# Substitutions in a nanobody against ComEA

The target was competence protein ComEA from Endozoicomonas, possibly a single domain of it.

Target sequence: MKKYFSTIALTSLLMFSAGSFANSKGETPVVNVNTATVQELDDKLIGVGKRTAEEIVKHRKEHGPFKNMDDLDQVKFIGEAFMKKNESRIIFEE

Starting nanobody, numbered sequentially rather than by an antibody scheme: QVQLVESGGGLVQAGASLRLSCAASGSFSGISLRAMGWYRQAPGKQRELVAAIIGWNGDINYADSVKGRFTISRDRAKNMVYLQMNSLKPEDTAVYYCNFKYRRGLVYSESWGQGTQVTVSS

Co-folded model of the target and the binder:
Amino acid sequence: MKKYFSTIALTSLLMFSAGSFANSKGETPVVNVNTATVQELDDKLIGVGKRTAEEIVKHRKEHGPFKNMDDLDQVKFIGEAFMKKNESRIIFEE
Amino acid sequence: QVQLVESGGGLVQAGASLRLSCAASGSFSGISLRAMGWYRQAPGKQRELVAAIIGWNGDINYADSVKGRFTISRDRAKNMVYLQMNSLKPEDTAVYYCNFKYRRGLVYSESWGQGTQVTVSS
């Protein structure tokens, strides 16, 4: 299975089976799509070049911050392939 | 915090069908959904996975014991997850729990419902 998220909290381990999903290893880079620059988006997201990164920044300026993946799916050039490659790399707030 | 409430359990005869519903409520702003699913726990046994929907694209996993009989589905707009259970057997008797695994920022979290009893008599 995939790597788990990089959260190290005792209560998270107690509330959660040592599970089928990765816990807080911290190895997958994450990017905050609400604060990242075009360069950071281009650099950190798989299959995302300058054009798609510019569309992400344009969308958040015109429509406000992304709240979830459904908001992000509205961006030009973003769809199912993007989500498969990148959804574990994306956060919306720190 | 996401809160989950299951419904749709009951007492039925072998071969019958039931449809379980899971209503999710609370704040969804800022989360990355990792998995939504159903687990069950029979008396004296450990809780086991029944079915899960993985990620935004919605890849589906089933336990071998339910493949072909159970169908998981979701309605993202309504924050609902369903389990259609057909051809029920006495060994399907258990408390069924809805589970939601999600990430907010760098924090991984998980929510469970209270459970709904399914009893299948011969």

All structures and binding changes described here were predicted by a computational model, and none was observed experimentally.

## Arg103Phe + Tyr108Val

The first variant, Arg103Phe + Tyr108Val in CDR3, ranked worse than the starting design, which stayed on as the parent, the best design so far. Arg103 had hydrogen-bonded to the backbone of target Ser88, whereas phenylalanine found no stable partner. Val108 settled against target Phe21, where tyrosine had lacked a lasting contact, and the binder shifted. Neither substitution could be blamed separately.

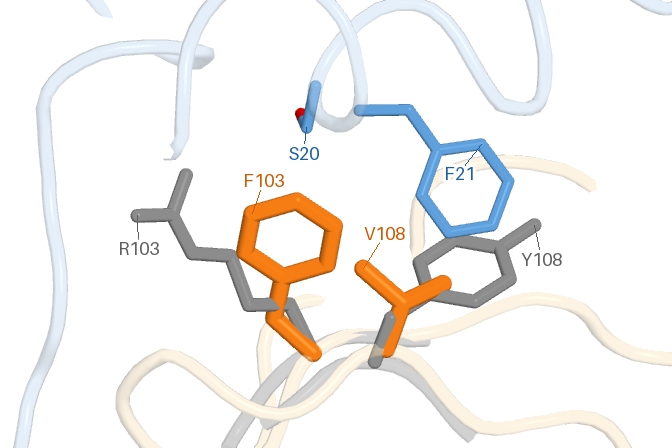
Arg103Phe + Tyr108Val near target Ser20 and Phe21, with the old binder overlaid on the new pose, old side chains gray, new ones orange and target residues blue. Each close-up shows one of several predicted models, with close polar atoms joined by dashes; a bond that most other predictions lack is treated as absent in the text.

## Ser29Gly

Ser29Gly, in CDR1, was disfavored by the calculation. Serine had only grazed target Lys67; glycine grazed Lys67 and Glu93, and binder Arg34 gained packing against target Ser88. These contacts did not explain the decline, though glycine may have loosened the loop.

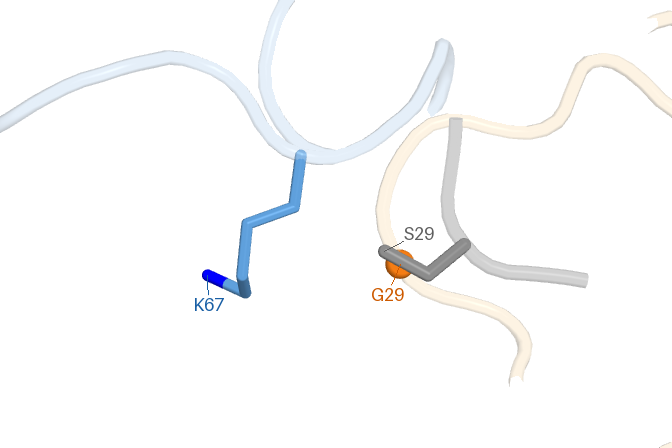
Ser29Gly beside target Lys67.

## Arg104Asn

Arg104Asn was predicted to be severely damaging. In the parent, this CDR3 arginine lay against target Glu93, but the variant could not be placed reliably on the target. A long, positive side chain probably suited the target's acidic tail better than a short, neutral amide.

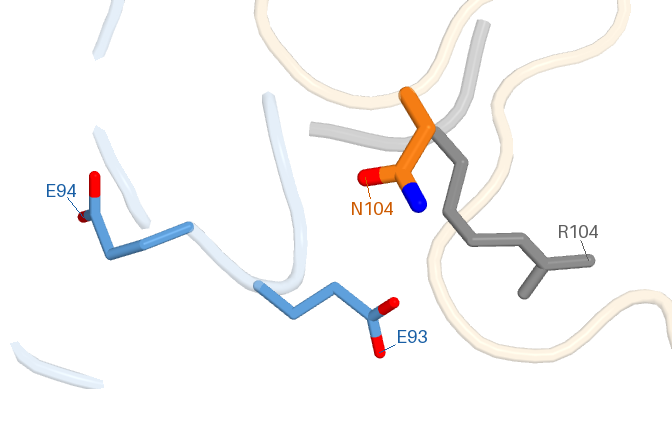
Arg104Asn superimposed on the parent's pose, with target Glu93 and Glu94.

## Gly30Ser + Tyr108Val

Gly30Ser + Tyr108Val ranked far worse. Gly30 in CDR1 had formed a main-chain hydrogen bond with the backbone of target Lys67, while Tyr108 had no persistent contact. The variant had no dependable binding mode. Glycine may have permitted a backbone shape that serine resisted, although that substitution was never tested alone.

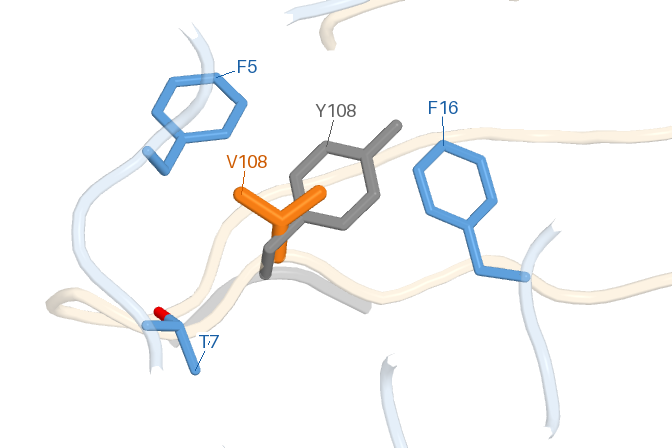
Tyr108Val mapped onto the parent's pose, near target Phe5, Thr7 and Phe16.

## Leu106Phe

The calculation strongly disfavored Leu106Phe in CDR3. Leucine had rested against target Val30, and with phenylalanine the binder's placement became uncertain. Both side chains are hydrophobic, so the difficulty was perhaps the size and flat shape of the ring.

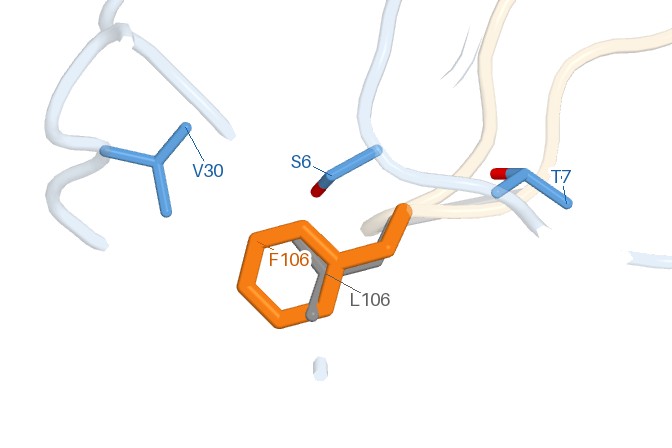
Leu106Phe set on the parent's pose, with target Ser6, Thr7 and Val30.

## Leu33Phe

Leu33Phe in CDR1 was predicted to be advantageous, and this variant became the parent. Leucine had scarcely reached target Glu87, whereas phenylalanine packed against both Glu87 and Phe21. As the binder repositioned, its Ser32 gained packing against target Phe92, and its Arg103 leaned on target Ser88 and hydrogen-bonded to the Glu87 backbone.

The larger ring plausibly filled space that leucine had left open and helped seat the neighboring residues. The same chemical exchange thus had opposite outcomes at binder positions 33 and 106.

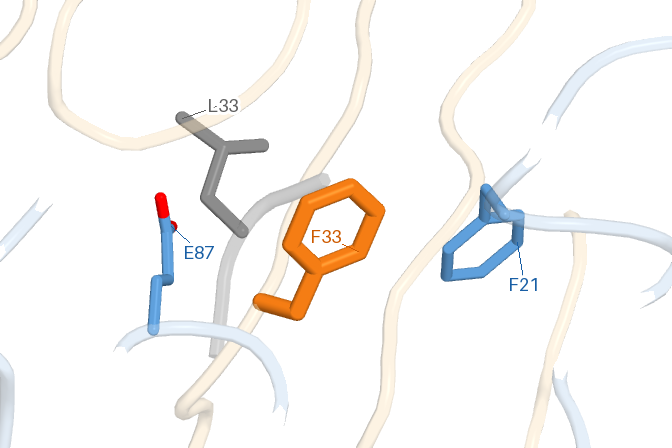
Leu33Phe with target Phe21 and Glu87.

## Gly105Ser + Ser109Met

Gly105Ser + Ser109Met was inferior to the new parent by the score. In CDR3, Gly105 had skimmed target Ile91, Glu93 and Glu94, and serine hydrogen-bonded to the backbones of both glutamates. Met109 lost the faint contact that Ser109 had with target Phe16. The binder moved, and its Arg104 formed a salt bridge with target Glu93. With these polar gains, the contacts offered no clear reason for the setback.

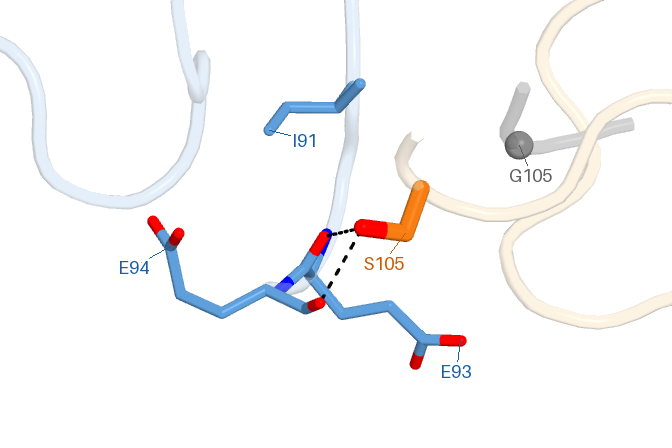
Gly105Ser alongside target Ile91, Glu93 and Glu94.

## Ser32Thr

Ser32Thr ranked worse than the parent. This CDR1 serine had hydrogen-bonded to the backbone of target Ile90 and nestled against Phe92. Threonine kept both interactions and added packing with target Met69, Ile90 and Ile91, but the pose changed. Its extra methyl group may have nudged the loop out of an already snug fit.

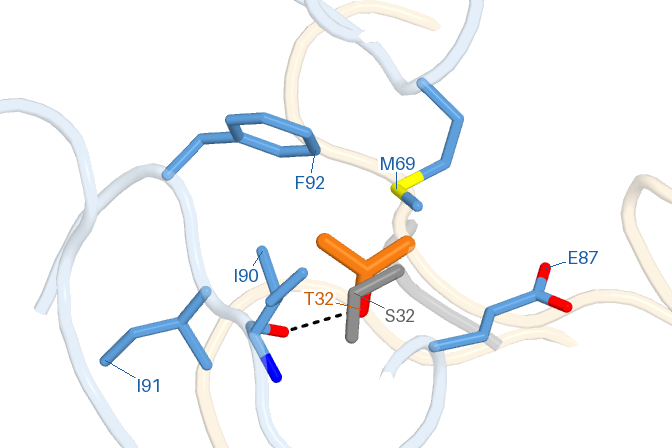
Ser32Thr among target Met69, Glu87, Ile90, Ile91 and Phe92.

## Trp56Tyr + Tyr108Arg

Trp56Tyr + Tyr108Arg was predicted to be highly damaging. Trp56 in CDR2 had spread across target Met69, Asp73, Glu80 and Met83, hydrogen-bonding to Asp70 and, through its backbone, to Glu87. In this parent, Tyr108 lay against target Phe16 and Phe21. No trustworthy complex emerged for the variant. Tyrosine may have covered too little of the tryptophan's site, or arginine may have suited the aromatic patch poorly.

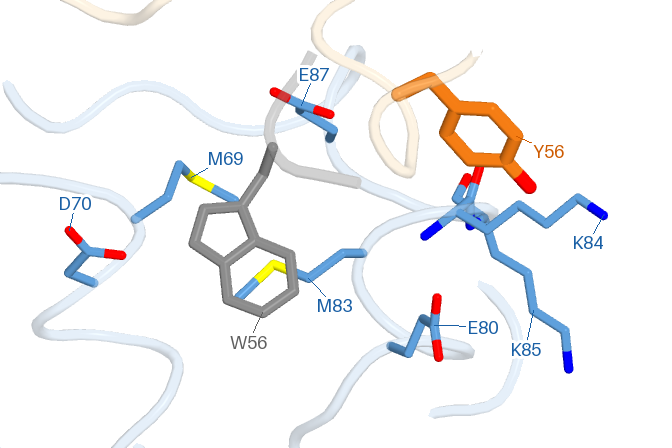
Trp56Tyr overlaid on the parent's pose, with target residues including Met69, Asp70, Met83 and Glu87.

## Ser32Gly + Gly105Asn

By the score, Ser32Gly + Gly105Asn was far inferior. Glycine removed the serine side chain from its site at target Ile90 and Phe92, while asparagine added bulk where Gly105 had brushed target Ile91, Glu93 and Glu94. The resulting pose was too uncertain to interpret, and either change could have been responsible.

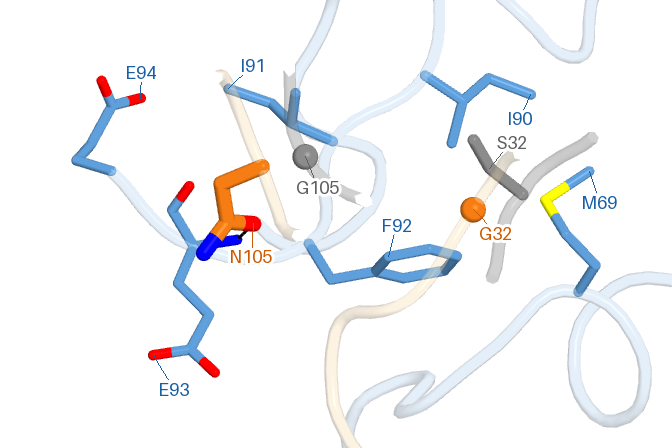
Ser32Gly + Gly105Asn with target Met69 and Ile90 through Glu94.

## Ser32Asn + Gly55Tyr

Ser32Asn + Gly55Tyr was heavily disfavored by the calculation. Ser32 had engaged target Ile90 and Phe92, and Gly55 in CDR2 had made glancing contact with target Glu87. With both enlarged, no convincing arrangement was found. Crowding at either site was a possible cause.

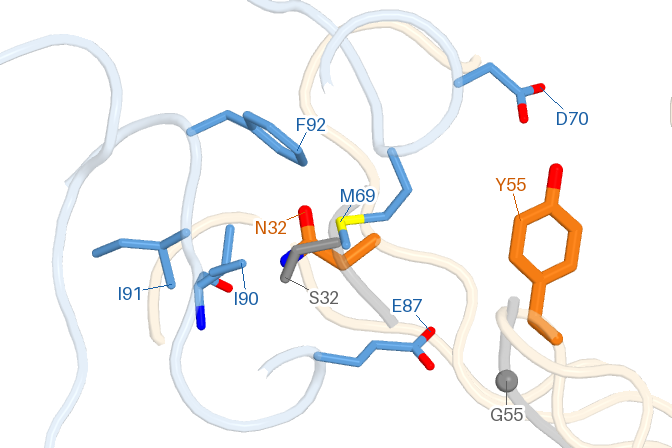
Ser32Asn + Gly55Tyr placed on the parent's pose, near target Met69, Asp70, Glu87 and Ile90 through Phe92.

## Ile31His + Ser109Leu

Ile31His + Ser109Leu ranked worse. Histidine in CDR1, like isoleucine before it, only skirted target Lys67, Asn68, Met69 and Phe92. Leu109 traded serine's light touch on target Phe16 for packing against Tyr4. In the altered pose, binder Arg104 gained a salt bridge to target Glu93, but binder Lys101 came away from target Phe16. That loss may have outweighed the gains.

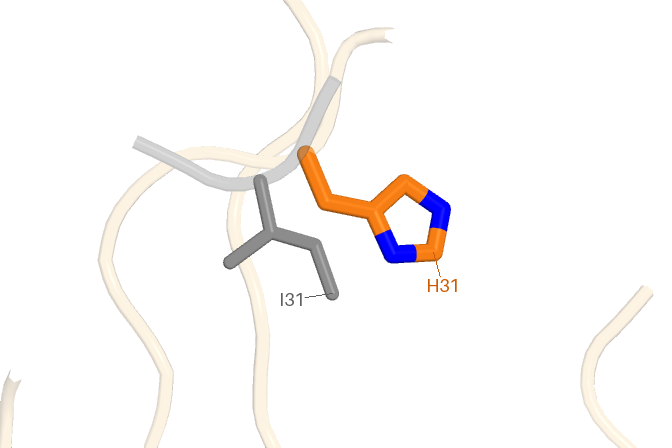
Ile31His, with no target residue near enough to be drawn.

## Trp56Tyr + Tyr102Ile

Trp56Tyr + Tyr102Ile ranked much worse than the parent. Tyr102 in CDR3 had held no consistent target contact, in contrast to the broad footprint of Trp56 around target Met69 and Met83. The variant's position was unresolved. Two poor results sharing Trp56Tyr suggested that the large indole ring mattered, though each included a second substitution.

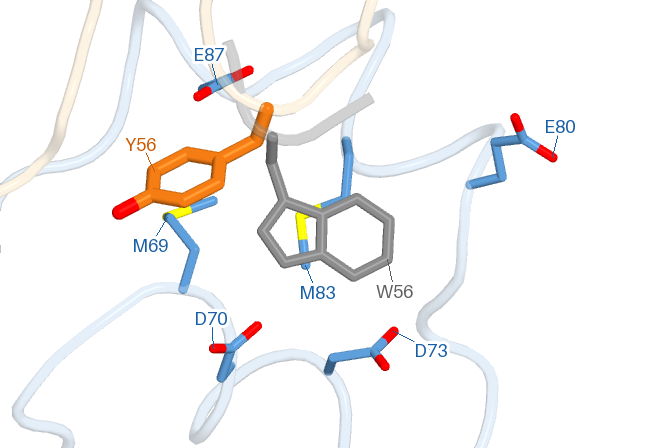
Trp56Tyr transferred to the parent's pose, amid target Met69, Asp70, Asp73, Glu80, Met83 and Glu87.

## Arg34Ser + Asn57Val

Arg34Ser + Asn57Val was favored by the calculation, and both substitutions joined Leu33Phe in the parent. Asn57 in CDR2 had hydrogen-bonded to the backbone of target Glu80. In a shifted pose, valine instead packed against Met83 and Lys84 on the target helix.

A small hydrophobic side chain plausibly suited the methionine and the hydrocarbon stem of the lysine. Binder position 34 had no sustained contact before or after, but it could have acted indirectly, so the credit belonged to the pair.

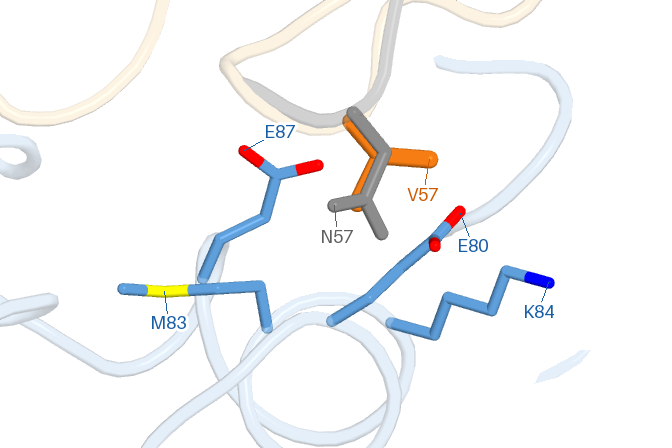
Asn57Val with target Glu80, Met83, Lys84 and Glu87, the old binder superimposed on the new pose.

## Ser32Phe + Tyr108Arg

Ser32Phe + Tyr108Arg was predicted to be very damaging. Ser32 had still held target Ile90 and Phe92, while Tyr108 now only brushed target Leu10 and Leu14. The variant could not be positioned with any certainty. Phenylalanine lacks a hydroxyl and was probably too large for the serine's site, although the arginine may have contributed.

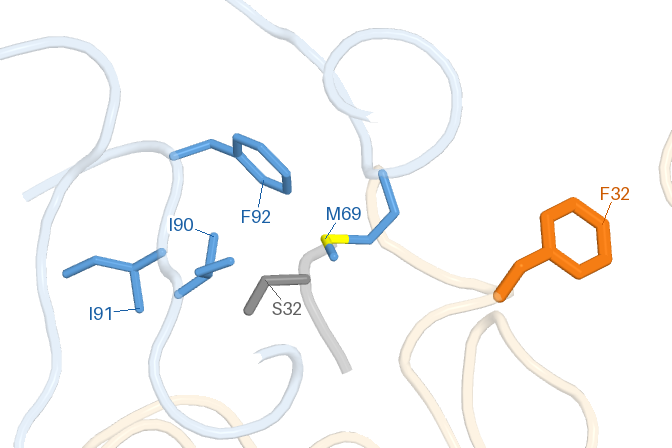
Ser32Phe modelled onto the parent's pose, beside target Met69, Ile90, Ile91 and Phe92.

## Arg103Val

Arg103Val was predicted to be tolerated, ranking about level with the parent, and was not carried forward. Arginine had hydrogen-bonded to the backbones of target Glu87, Ser88 and Ile90 and rested on Ser88; valine merely grazed target Leu10. As the binder moved, its Leu106 switched from target Val30 to Ile91. This repacking may have compensated for the lost bonds, or they may have been worth less than they appeared.

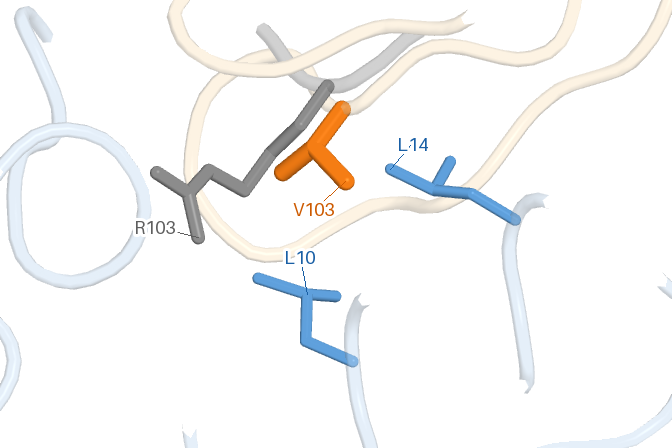
Arg103Val near target Leu10 and Leu14, with the old binder aligned to the new pose.

## Ser32Met + Gly105Leu

Ser32Met + Gly105Leu was greatly inferior by the score. Methionine packed against target Met69, Glu87 and Phe92 but lost serine's hydrogen bond to Ile90. Leucine pressed against target Ile91, Glu93 and Glu94, which glycine had hardly reached. The pose shifted, and packing was lost between binder Val57 and target Met83, and between binder Arg104 and target Glu93. The added bulk may have won local contacts by prying other parts of the interface apart.

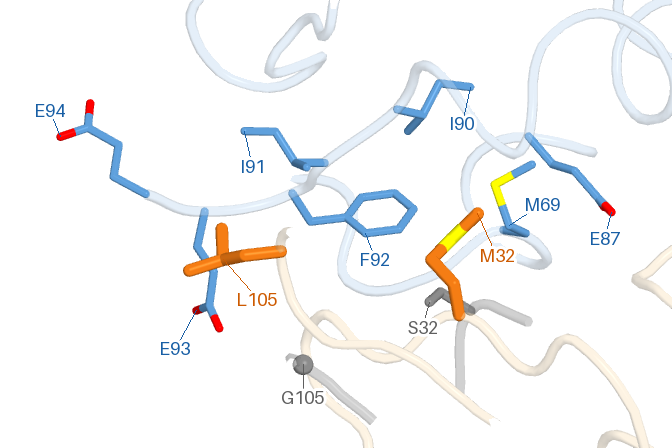
Ser32Met + Gly105Leu with target Met69, Glu87 and Ile90 through Glu94.

## Leu33Phe + Arg34Ser + Asn57Val

The best design overall carried Leu33Phe + Arg34Ser + Asn57Val. It ranked far better than the starting nanobody, and its interface was predicted with confidence.

Final sequence: QVQLVESGGGLVQAGASLRLSCAASGSFSGISFSAMGWYRQAPGKQRELVAAIIGWVGDINYADSVKGRFTISRDRAKNMVYLQMNSLKPEDTAVYYCNFKYRRGLVYSESWGQGTQVTVSS

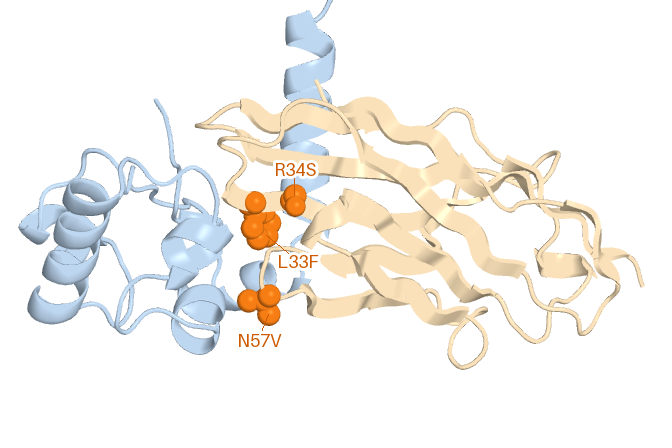
The whole final complex, with the target pale blue, the binder pale orange and the side chains changed from the start as orange spheres.

In CDR1, the predictions favored phenylalanine at position 33 against target Glu87, and a small hydrogen-bonding serine at 32 beside target Ile90 and Phe92. Every variant that replaced this serine ranked worse, although only threonine was tested alone. Gly30 kept its backbone bond to target Lys67.

In CDR2, paired substitutions pointed toward tryptophan at 56, over target Met69, Asp73 and Met83, and a compact hydrophobic residue at 57, against Met83 and Lys84, accompanied by binder Ser34. In CDR3, single substitutions supported a long, positive Arg104 at target Glu93 and an aliphatic Leu106 at target Val30, whereas Arg103 could give way to valine. The salt bridge from framework Arg76 to target Asp70 and the packing of binder Lys101 against target Phe16 went untested.

The predictions argued against shortening Arg104 to asparagine, enlarging Leu106 to phenylalanine and, less directly, replacing the binder's glycines at 30, 55 and 105. They favored added packing at positions 33 and 57, while extra contacts at 32 and 105 came with worse rankings.